Minibinder design against a Cyanobium hydrogenase maturation protease

A phenylalanine, flanked by an arginine and a nearby histidine, offers an aromatic surface at one end of this site. The target is a hydrogenase maturation protease from an unclassified Cyanobium, possibly just one domain of it. All structures and binding outcomes here are computed predictions, not measurements.

Target sequence: MVELVIGIGNRLRSDDGVGPRLAEEVEAWGLSGVESMAVPQLTPELAPRLAACARVLFIDAWLVDGVDASAAAAPLLESLEALELSAAPPSRFSHHSTPQALLQLAEGLYGQRPEAWWLRVPAHGLELGEQLSPATAAQLVPARRALRCWLDRDA

Starting 92-residue binder: DAEEEEKEEILENFEYRIYEFIEMLRNGENREDILEFFMKNYEEFIKFVEENGLGDDEDVRYLRALFRLIFEVLAKDGDYKKFRERFEKIRR

Modelled complex:
């Protein structure tokens, strides 16, 4: 089974492109046993992919408010807790792109749930454009470090 | 507004029904019974989409993908050709 990295976001909306950008970087690293992909949003078609991998890392932008923007906002790597199948299903229209909802779908349909993690990178602007803001670009170094640590965790 | 909120509520109800199919499958209910219930709900969904001109709606695209995924799981093992023909005909 492989490890899967999924970068989520819109490459044409400034800092919302950070997830796809990092996923492309992981792909370029050419690591054996690691697959990566970039998607504008999570969709149900990803559920079989999640059920077939050993571990998954979702990379997403996290829009920070102005009050917290000058604080040392840093990439946040978190383990995703398993959802109980008897829990109320998440509303798809406010959360249809959430990793938790997709993992619940994969477990429900295929009986398989990968070890799942979520790397959120601070985002400061979503205007049209392909460039990251300087603040978000500064977070690429620690974000790449988190990615490398996660990918080497069992080596 | 109220029209947009009503549309969203109806689409959420279809999504909720999808998770009910998953629960029926996990509870070991009869597969053909699940498929009949599924097809009824899928037909209602497509009718709603067509009657309201929602073919290009992003939420509708999400639900279409979800319905297809569930159908492929439900029809995976066994001779369910009549359901597959019915599913593909309605989807058009």
């Amino acid at each position: 089974m492989v490890e899967l990295v999924i970068g989520i976001g819109n490459r044409l909306r400034s800092d919302d492109g950070v997830g796809p950008r990092l996923a492309e970087e992981v792909e370029a690293w050419g690591l054996s046993g690691v697959e990566s992909m970039a998607v504008p949003q999570l969709t149900p078609e990803l559920a079989p992919r999640l059920a077939a991998c050993a571990r998954v890392l979702f990379i997403d932008a996290w829009l920070v408010d102005g009050v917290d923007a000058s604080a040392a906002a840093a990439p946040l790597l978190e383990s995703l807790e398993a959802l109980e199948l008897s829990a109320a299903p998440p509303s798809r229209f406010s959360h249809h792109s959430t990793p938790q909802a997709l993992l619940q779908l994969a477990e429900g349909l295929y009986g398989q749930r990968p070890e799942a993690w979520w790397l959120r990178v601070p985002a400061h602007g979503l205007e049209l454009g392909e460039q990251l803001s300087p603040a978000t670009a500064a977070q690429l170094v620690p974000a790449r470090r988190a990615l490398r640590c996660w990918l080497d965790r069992d080596a | 507004d109220a029209e947009e909120e009503e549309k969203e509520e109806i689409l959420e109800n279809f999504e909720y029904r999808i998770y009910e199919f998953i629960e029926m499958l996990r509870n070991g209910e009869n597969r053909e019974d699940i498929l009949e219930f599924f097809m009824k709900n899928y037909e209602e969904f497509i009718k709603f989409v067509e009657e309201n001109g929602l073919g290009d709606d992003e939420d509708v695209r999400y639900l279409r993908a979800l319905f297809r995924l569930i159908f492929e799981v439900l029809a995976k093992d066994g001779d369910y050709k009549k359901f597959r023909e019915r599913f593909e005909k309605i989807r058009r």

The binder's helix 1 lies against target P89, R92 and F93 and extends to G108 and L109. Its helix 3 runs from F93 and H96 across P44, P48 and L105 to L109 and Y110. Mutations are always in the binder, and each design is compared with the baseline, the best design up to that point.

The first design combines E15M, R26A and Y62D. Binder E15 and R26 hydrogen-bond to the backbones of target R92 and E107, respectively, while Y62 rests against P44, R92 and H96. Basically, the trio pushes predicted binding far downward. No reliable pose emerges. Trading an interface ring for a small charged group is a plausible cause, but the lost hydrogen bonds could also matter.

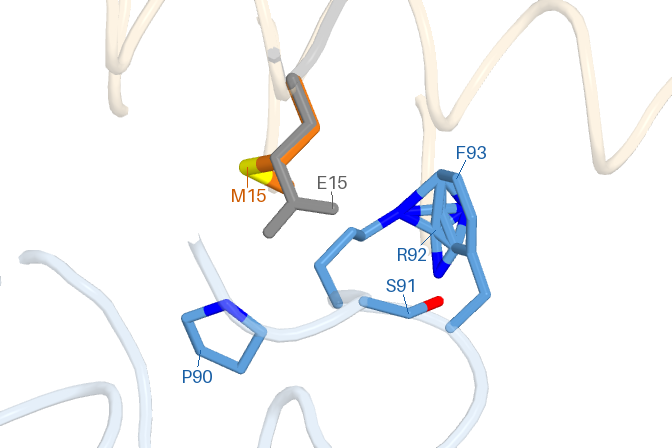
E15M laid onto the starting pose near target P90, S91, R92 and F93, with the old side chain gray, the new one orange and the target blue. These views use one predicted model apiece and draw its polar contacts as dashes; some don't hold up in repeat predictions, and the text doesn't count them.

Next comes R26Q alone, replacing the arginine that touches target L85 and bonds to E107. If I had to sum up the prediction in a word, it'd be neutral. Glutamine only grazes E107 and G108, so that hydrogen bond seems dispensable.

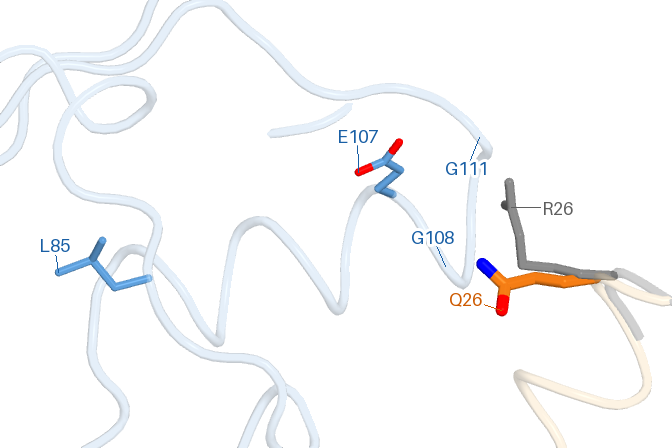
R26Q near target L85, E107, G108 and G111.

Y16D and L25I both alter helix 1, where Y16 leans on target P89 and L25 has no regular partner. It seems this variant binds more strongly than the baseline in the model, and it is carried forward. Neither new residue holds a steady contact, so the contacts leave the gain unexplained.

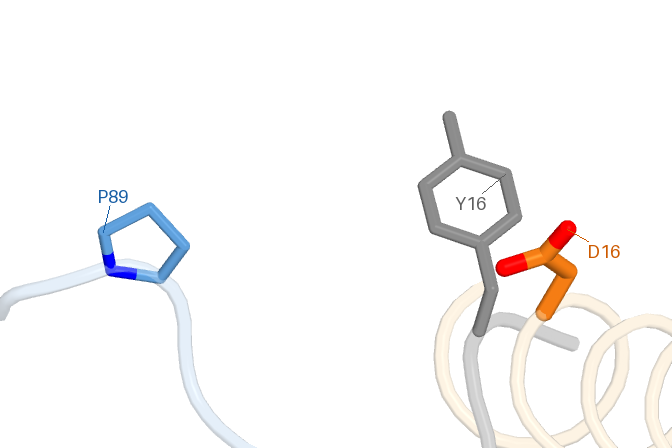
Y16D beside target P89.

Y19E and L66R follow. Binder Y19 now just brushes target H96, and L66 sits against P44 and L105. Flagging this pair: probably tighter by prediction, and it becomes the baseline. R66 keeps both partners, presumably through its aliphatic stem, while E19 has no steady contact. The pose shifts: binder Y62 gains target T43, S97 and a hydrogen bond to the L42 backbone, while binder L11 and E15 leave F93 and I22 leaves L109. The rearrangement may explain the gain, but neither mutation can be credited alone.

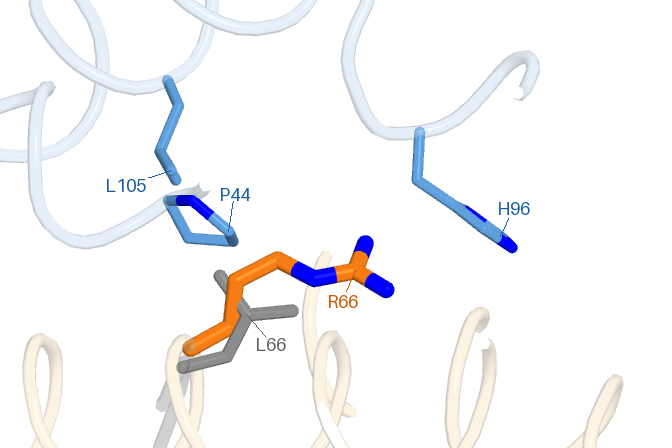
L66R among target P44, H96 and L105.

R26Q returns with E50K. Here R26 skims target G108, and E50, in helix 2, has no steady target contact. The variant's predicted binding parallels the baseline. Q26 settles against G108 and K50 finds no partner, suggesting little rides on either position.

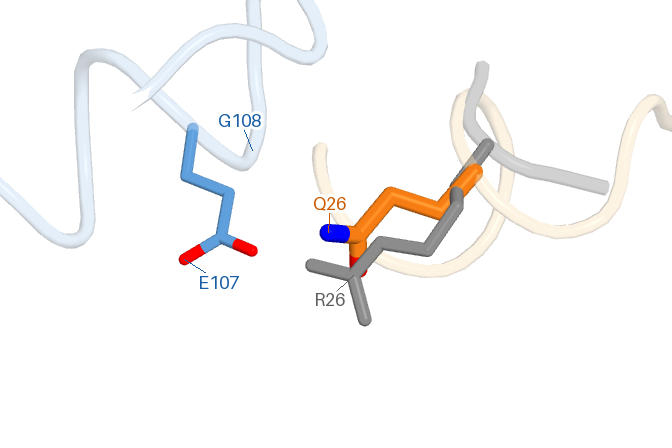
R26Q beside target E107 and G108.

R66V changes only the arginine lying against target P44 and L105. Basically, it pushes predicted binding upward, and it is kept. Valine holds the same partners. Binder E12 now meets F93 and I22 regains L109, while Y62 gives up L42, T43 and S97. A compact, uncharged side chain probably suits this nonpolar patch better than arginine and lets helix 1 settle in.

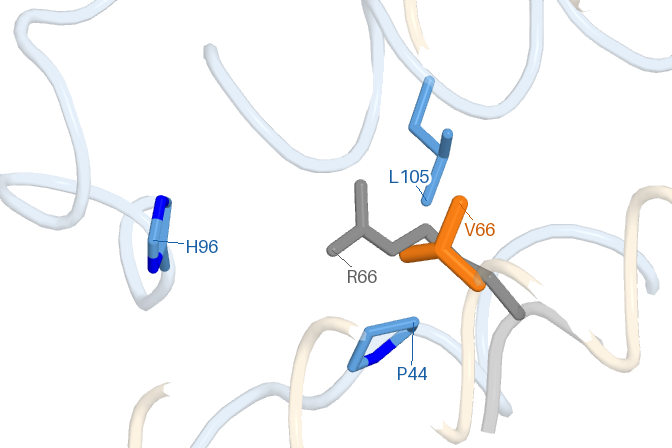
R66V among target P44, H96 and L105.

E15Y and L69Y add rings to both interface helices. Binder E15 touches target F93 and hydrogen-bonds to H96, and L69 nestles among P44, P48 and L109. Summed up in a word, the prediction is worse, and by a wide margin. Y15 touches only H96. Y69 adds E45 and a hydrogen bond to Y110, but binder V66 loses L105, V73 loses Y110, and E12 moves from F93 to H96. The extra bulk may pry neighboring contacts apart, though either tyrosine could be responsible.

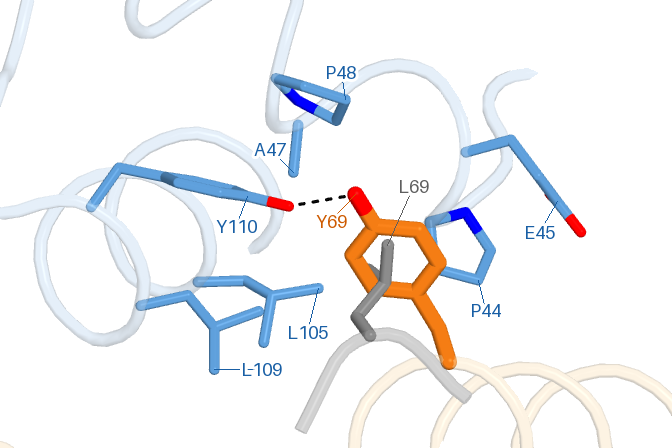
L69Y among target P44, E45, P48, L109 and Y110.

F67Y adds a hydroxyl to a helix 3 residue with no lasting target contact. It seems this variant binds about as strongly as the baseline in the model. The tyrosine likewise stays out of the interface.

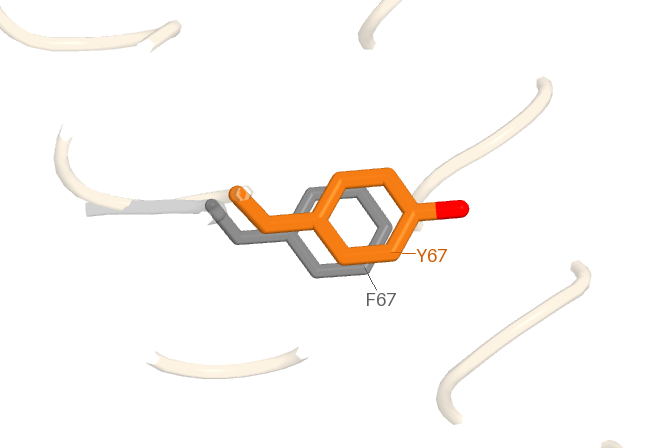
F67Y, with no target residue close enough to draw.

E15D, L63I and I70L are all conservative. E15 engages target F93 and H96, L63 currently has no steady partner, and I70 grazes L109. Flagging this set: probably looser by prediction. D15 touches R92 and F93 and bonds to the F93 backbone, but loses H96. L70 rests against L109, and I63 remains unengaged. Aspartate may be too short to reach H96, although the other mutations could contribute.

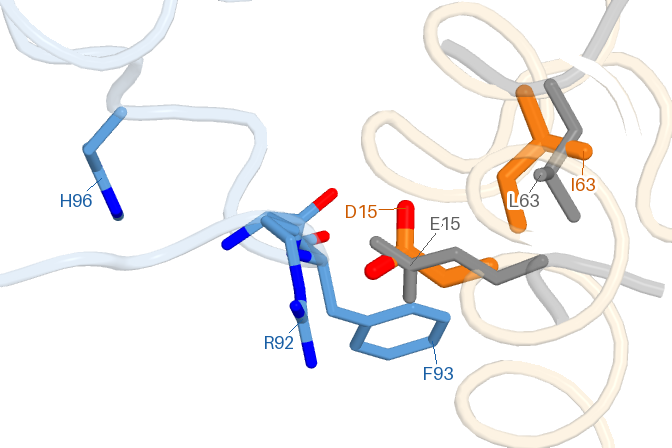
E15D and L63I near target R92, F93 and H96.

E15Q and D16S remove neighboring negative charges. E15 has its F93 and H96 contacts, and in this baseline D16 forms a salt bridge with target R92. The variant's computed binding parallels the baseline. Q15 retains only F93, S16 is unengaged, and binder E12 slips off F93. Apparently neither the salt bridge nor the H96 hydrogen bond is essential, which weakens lost reach as an explanation for the E15D design.

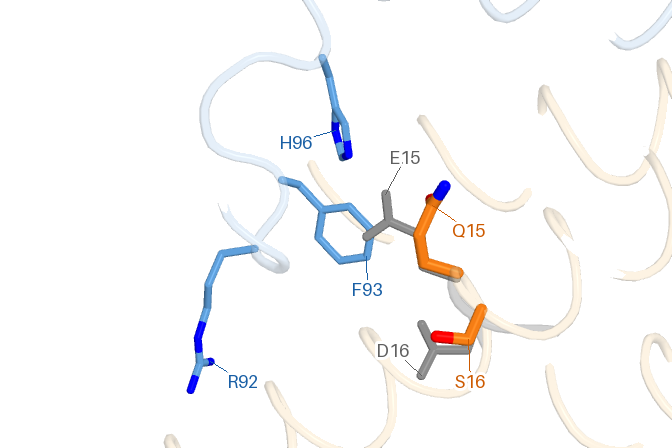
E15Q and D16S near target R92, F93 and H96.

E15L arrives with R31T and D59N. Binder E15 and D59 both touch target F93, with E15 also bonded to H96, while R31 in helix 2 has no regular contact. Basically, the combination pushes predicted binding upward, and all three mutations are carried forward. L15 spans R92, F93 and H96, N59 stays against F93, and binder Y62 joins them there. T31 remains unengaged. Less charge and more nonpolar surface around the aromatic ring is the likely benefit, though no mutation is isolated.

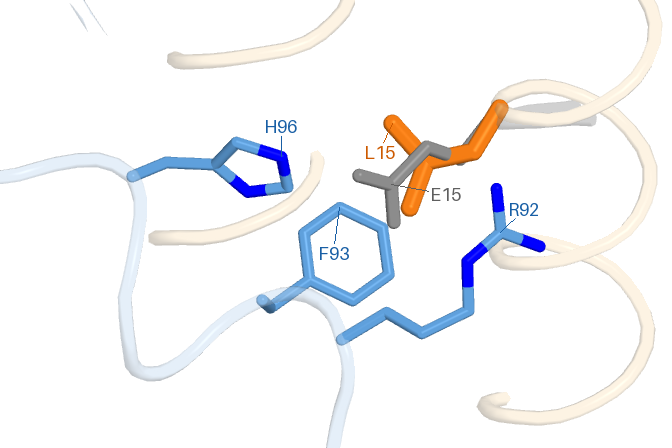
E15L against target R92, F93 and H96.

I46M, in helix 2, and D57H, in a loop, change residues with no steady hold on the target. In a word, the prediction is neutral. Neither replacement picks up a contact.

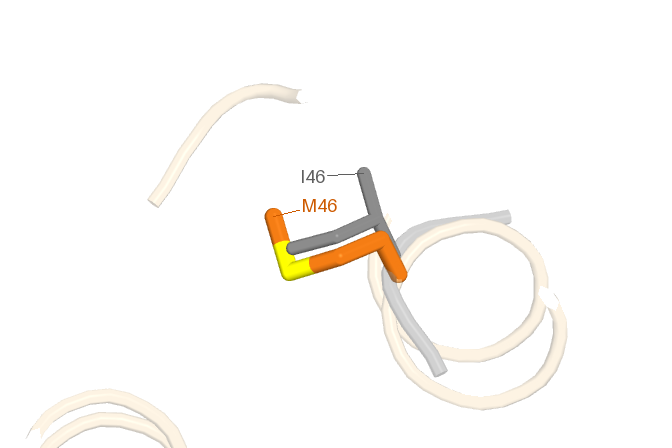
I46M, with no target residue within drawing range.

I22L, Y62D and A65L all alter interface residues. I22 lies against target G108 and L109, Y62 against P44, F93 and H96, and A65 against P44. It seems this variant binds far less strongly than the baseline in the model, which cannot place it reliably. Both designs carrying Y62D fare this way, pointing to the lost ring without isolating it. Leucine at 65 might also crowd P44.

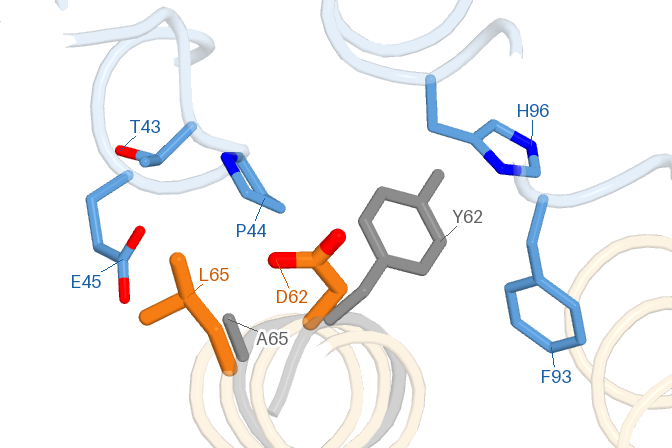
Y62D and A65L laid onto the baseline's pose near target T43, P44, E45, F93 and H96.

E8L replaces a glutamate that skims target S91, and F71L a phenylalanine with no regular partner. Flagging this pair: probably indistinguishable from the baseline by prediction. L8 reaches F93 and L71 stays unengaged. Perhaps F93 is already covered well enough that another leucine adds little.

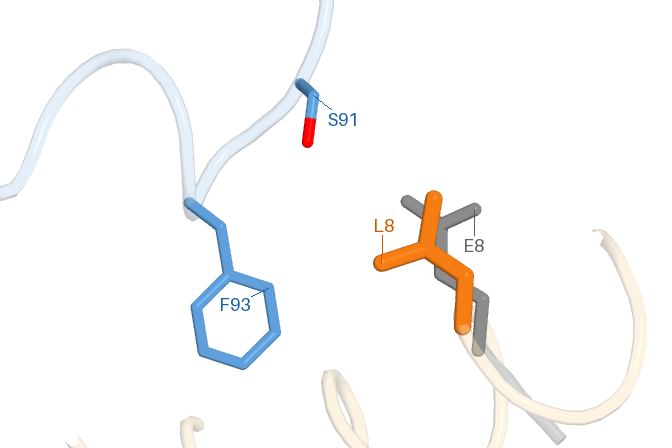
E8L near target S91 and F93.

R26K and L69V each shorten a side chain. R26 lightly brushes target E107 through G111, while L69 contacts P44, P48 and L109. The variant's predicted binding underperforms the baseline. K26 touches G108, and V69 keeps only P44. Binder I70 picks up L109, but V66 loses L105. Since position 26 tolerates glutamine, the likelier cause is valine underfilling the space at 69.

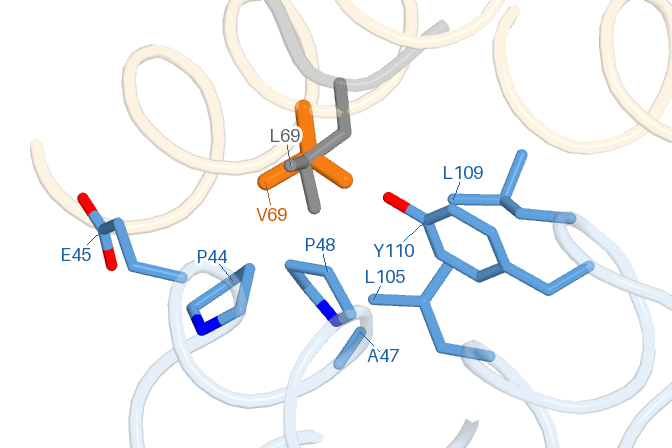
L69V among target P44, P48, L105, L109 and Y110.

R26Q is joined by N27R and K89E. R26 has the same light contacts with target E107 through G111, while N27 and helix 4's K89 have no steady ones. Basically, these mutations push predicted binding nowhere. Q26 just grazes G108 and the others stay unengaged, consistent with peripheral positions.

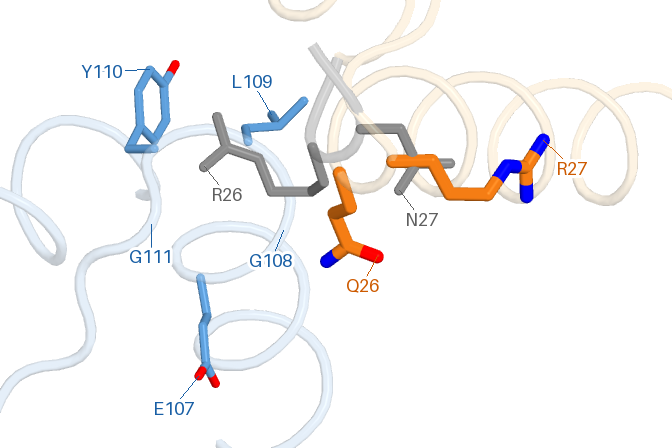
R26Q and N27R near target E107 through G111.

The best design overall is the one that introduces E15L, R31T and D59N, also carrying Y16D, Y19E, L25I and L66V. It has a confidently modelled interface and is predicted to bind far better than the start.

Final binder: DAEEEEKEEILENFLDRIEEFIEMIRNGENTEDILEFFMKNYEEFIKFVEENGLGDDENVRYLRAVFRLIFEVLAKDGDYKKFRERFEKIRR

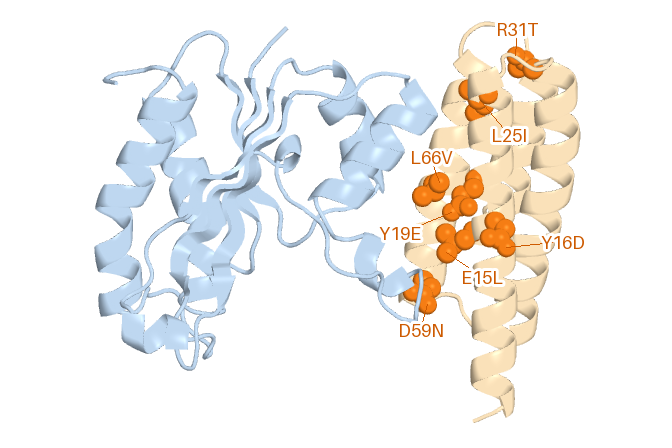
The final complex, with the target pale blue, the binder pale orange and side chains that differ from the start as orange spheres.

For this target, the predictions favor largely nonpolar coverage of two neighboring patches. Around target F93, they favor leucine at binder position 15, supported by L11, E12, L63 and a neutral N59. Binder Y62 links F93 and H96 to P44, and its ring looks worth preserving. Across target P44, P48, L105 and L109, they favor a small residue at 65, valine over arginine at 66 and leucine at 69, with binder I22 and V73 covering G108 through Y110. Binder D16 and E19 form salt bridges with target R92, though the one from D16 appears optional, and position 26 is tolerant.

The predictions argue against aspartate at 62, tyrosine or valine at 69, and tyrosine or aspartate at 15, with the caveat that each is seen only alongside other mutations. Close nonpolar fit appears to matter more here than added hydrogen bonds.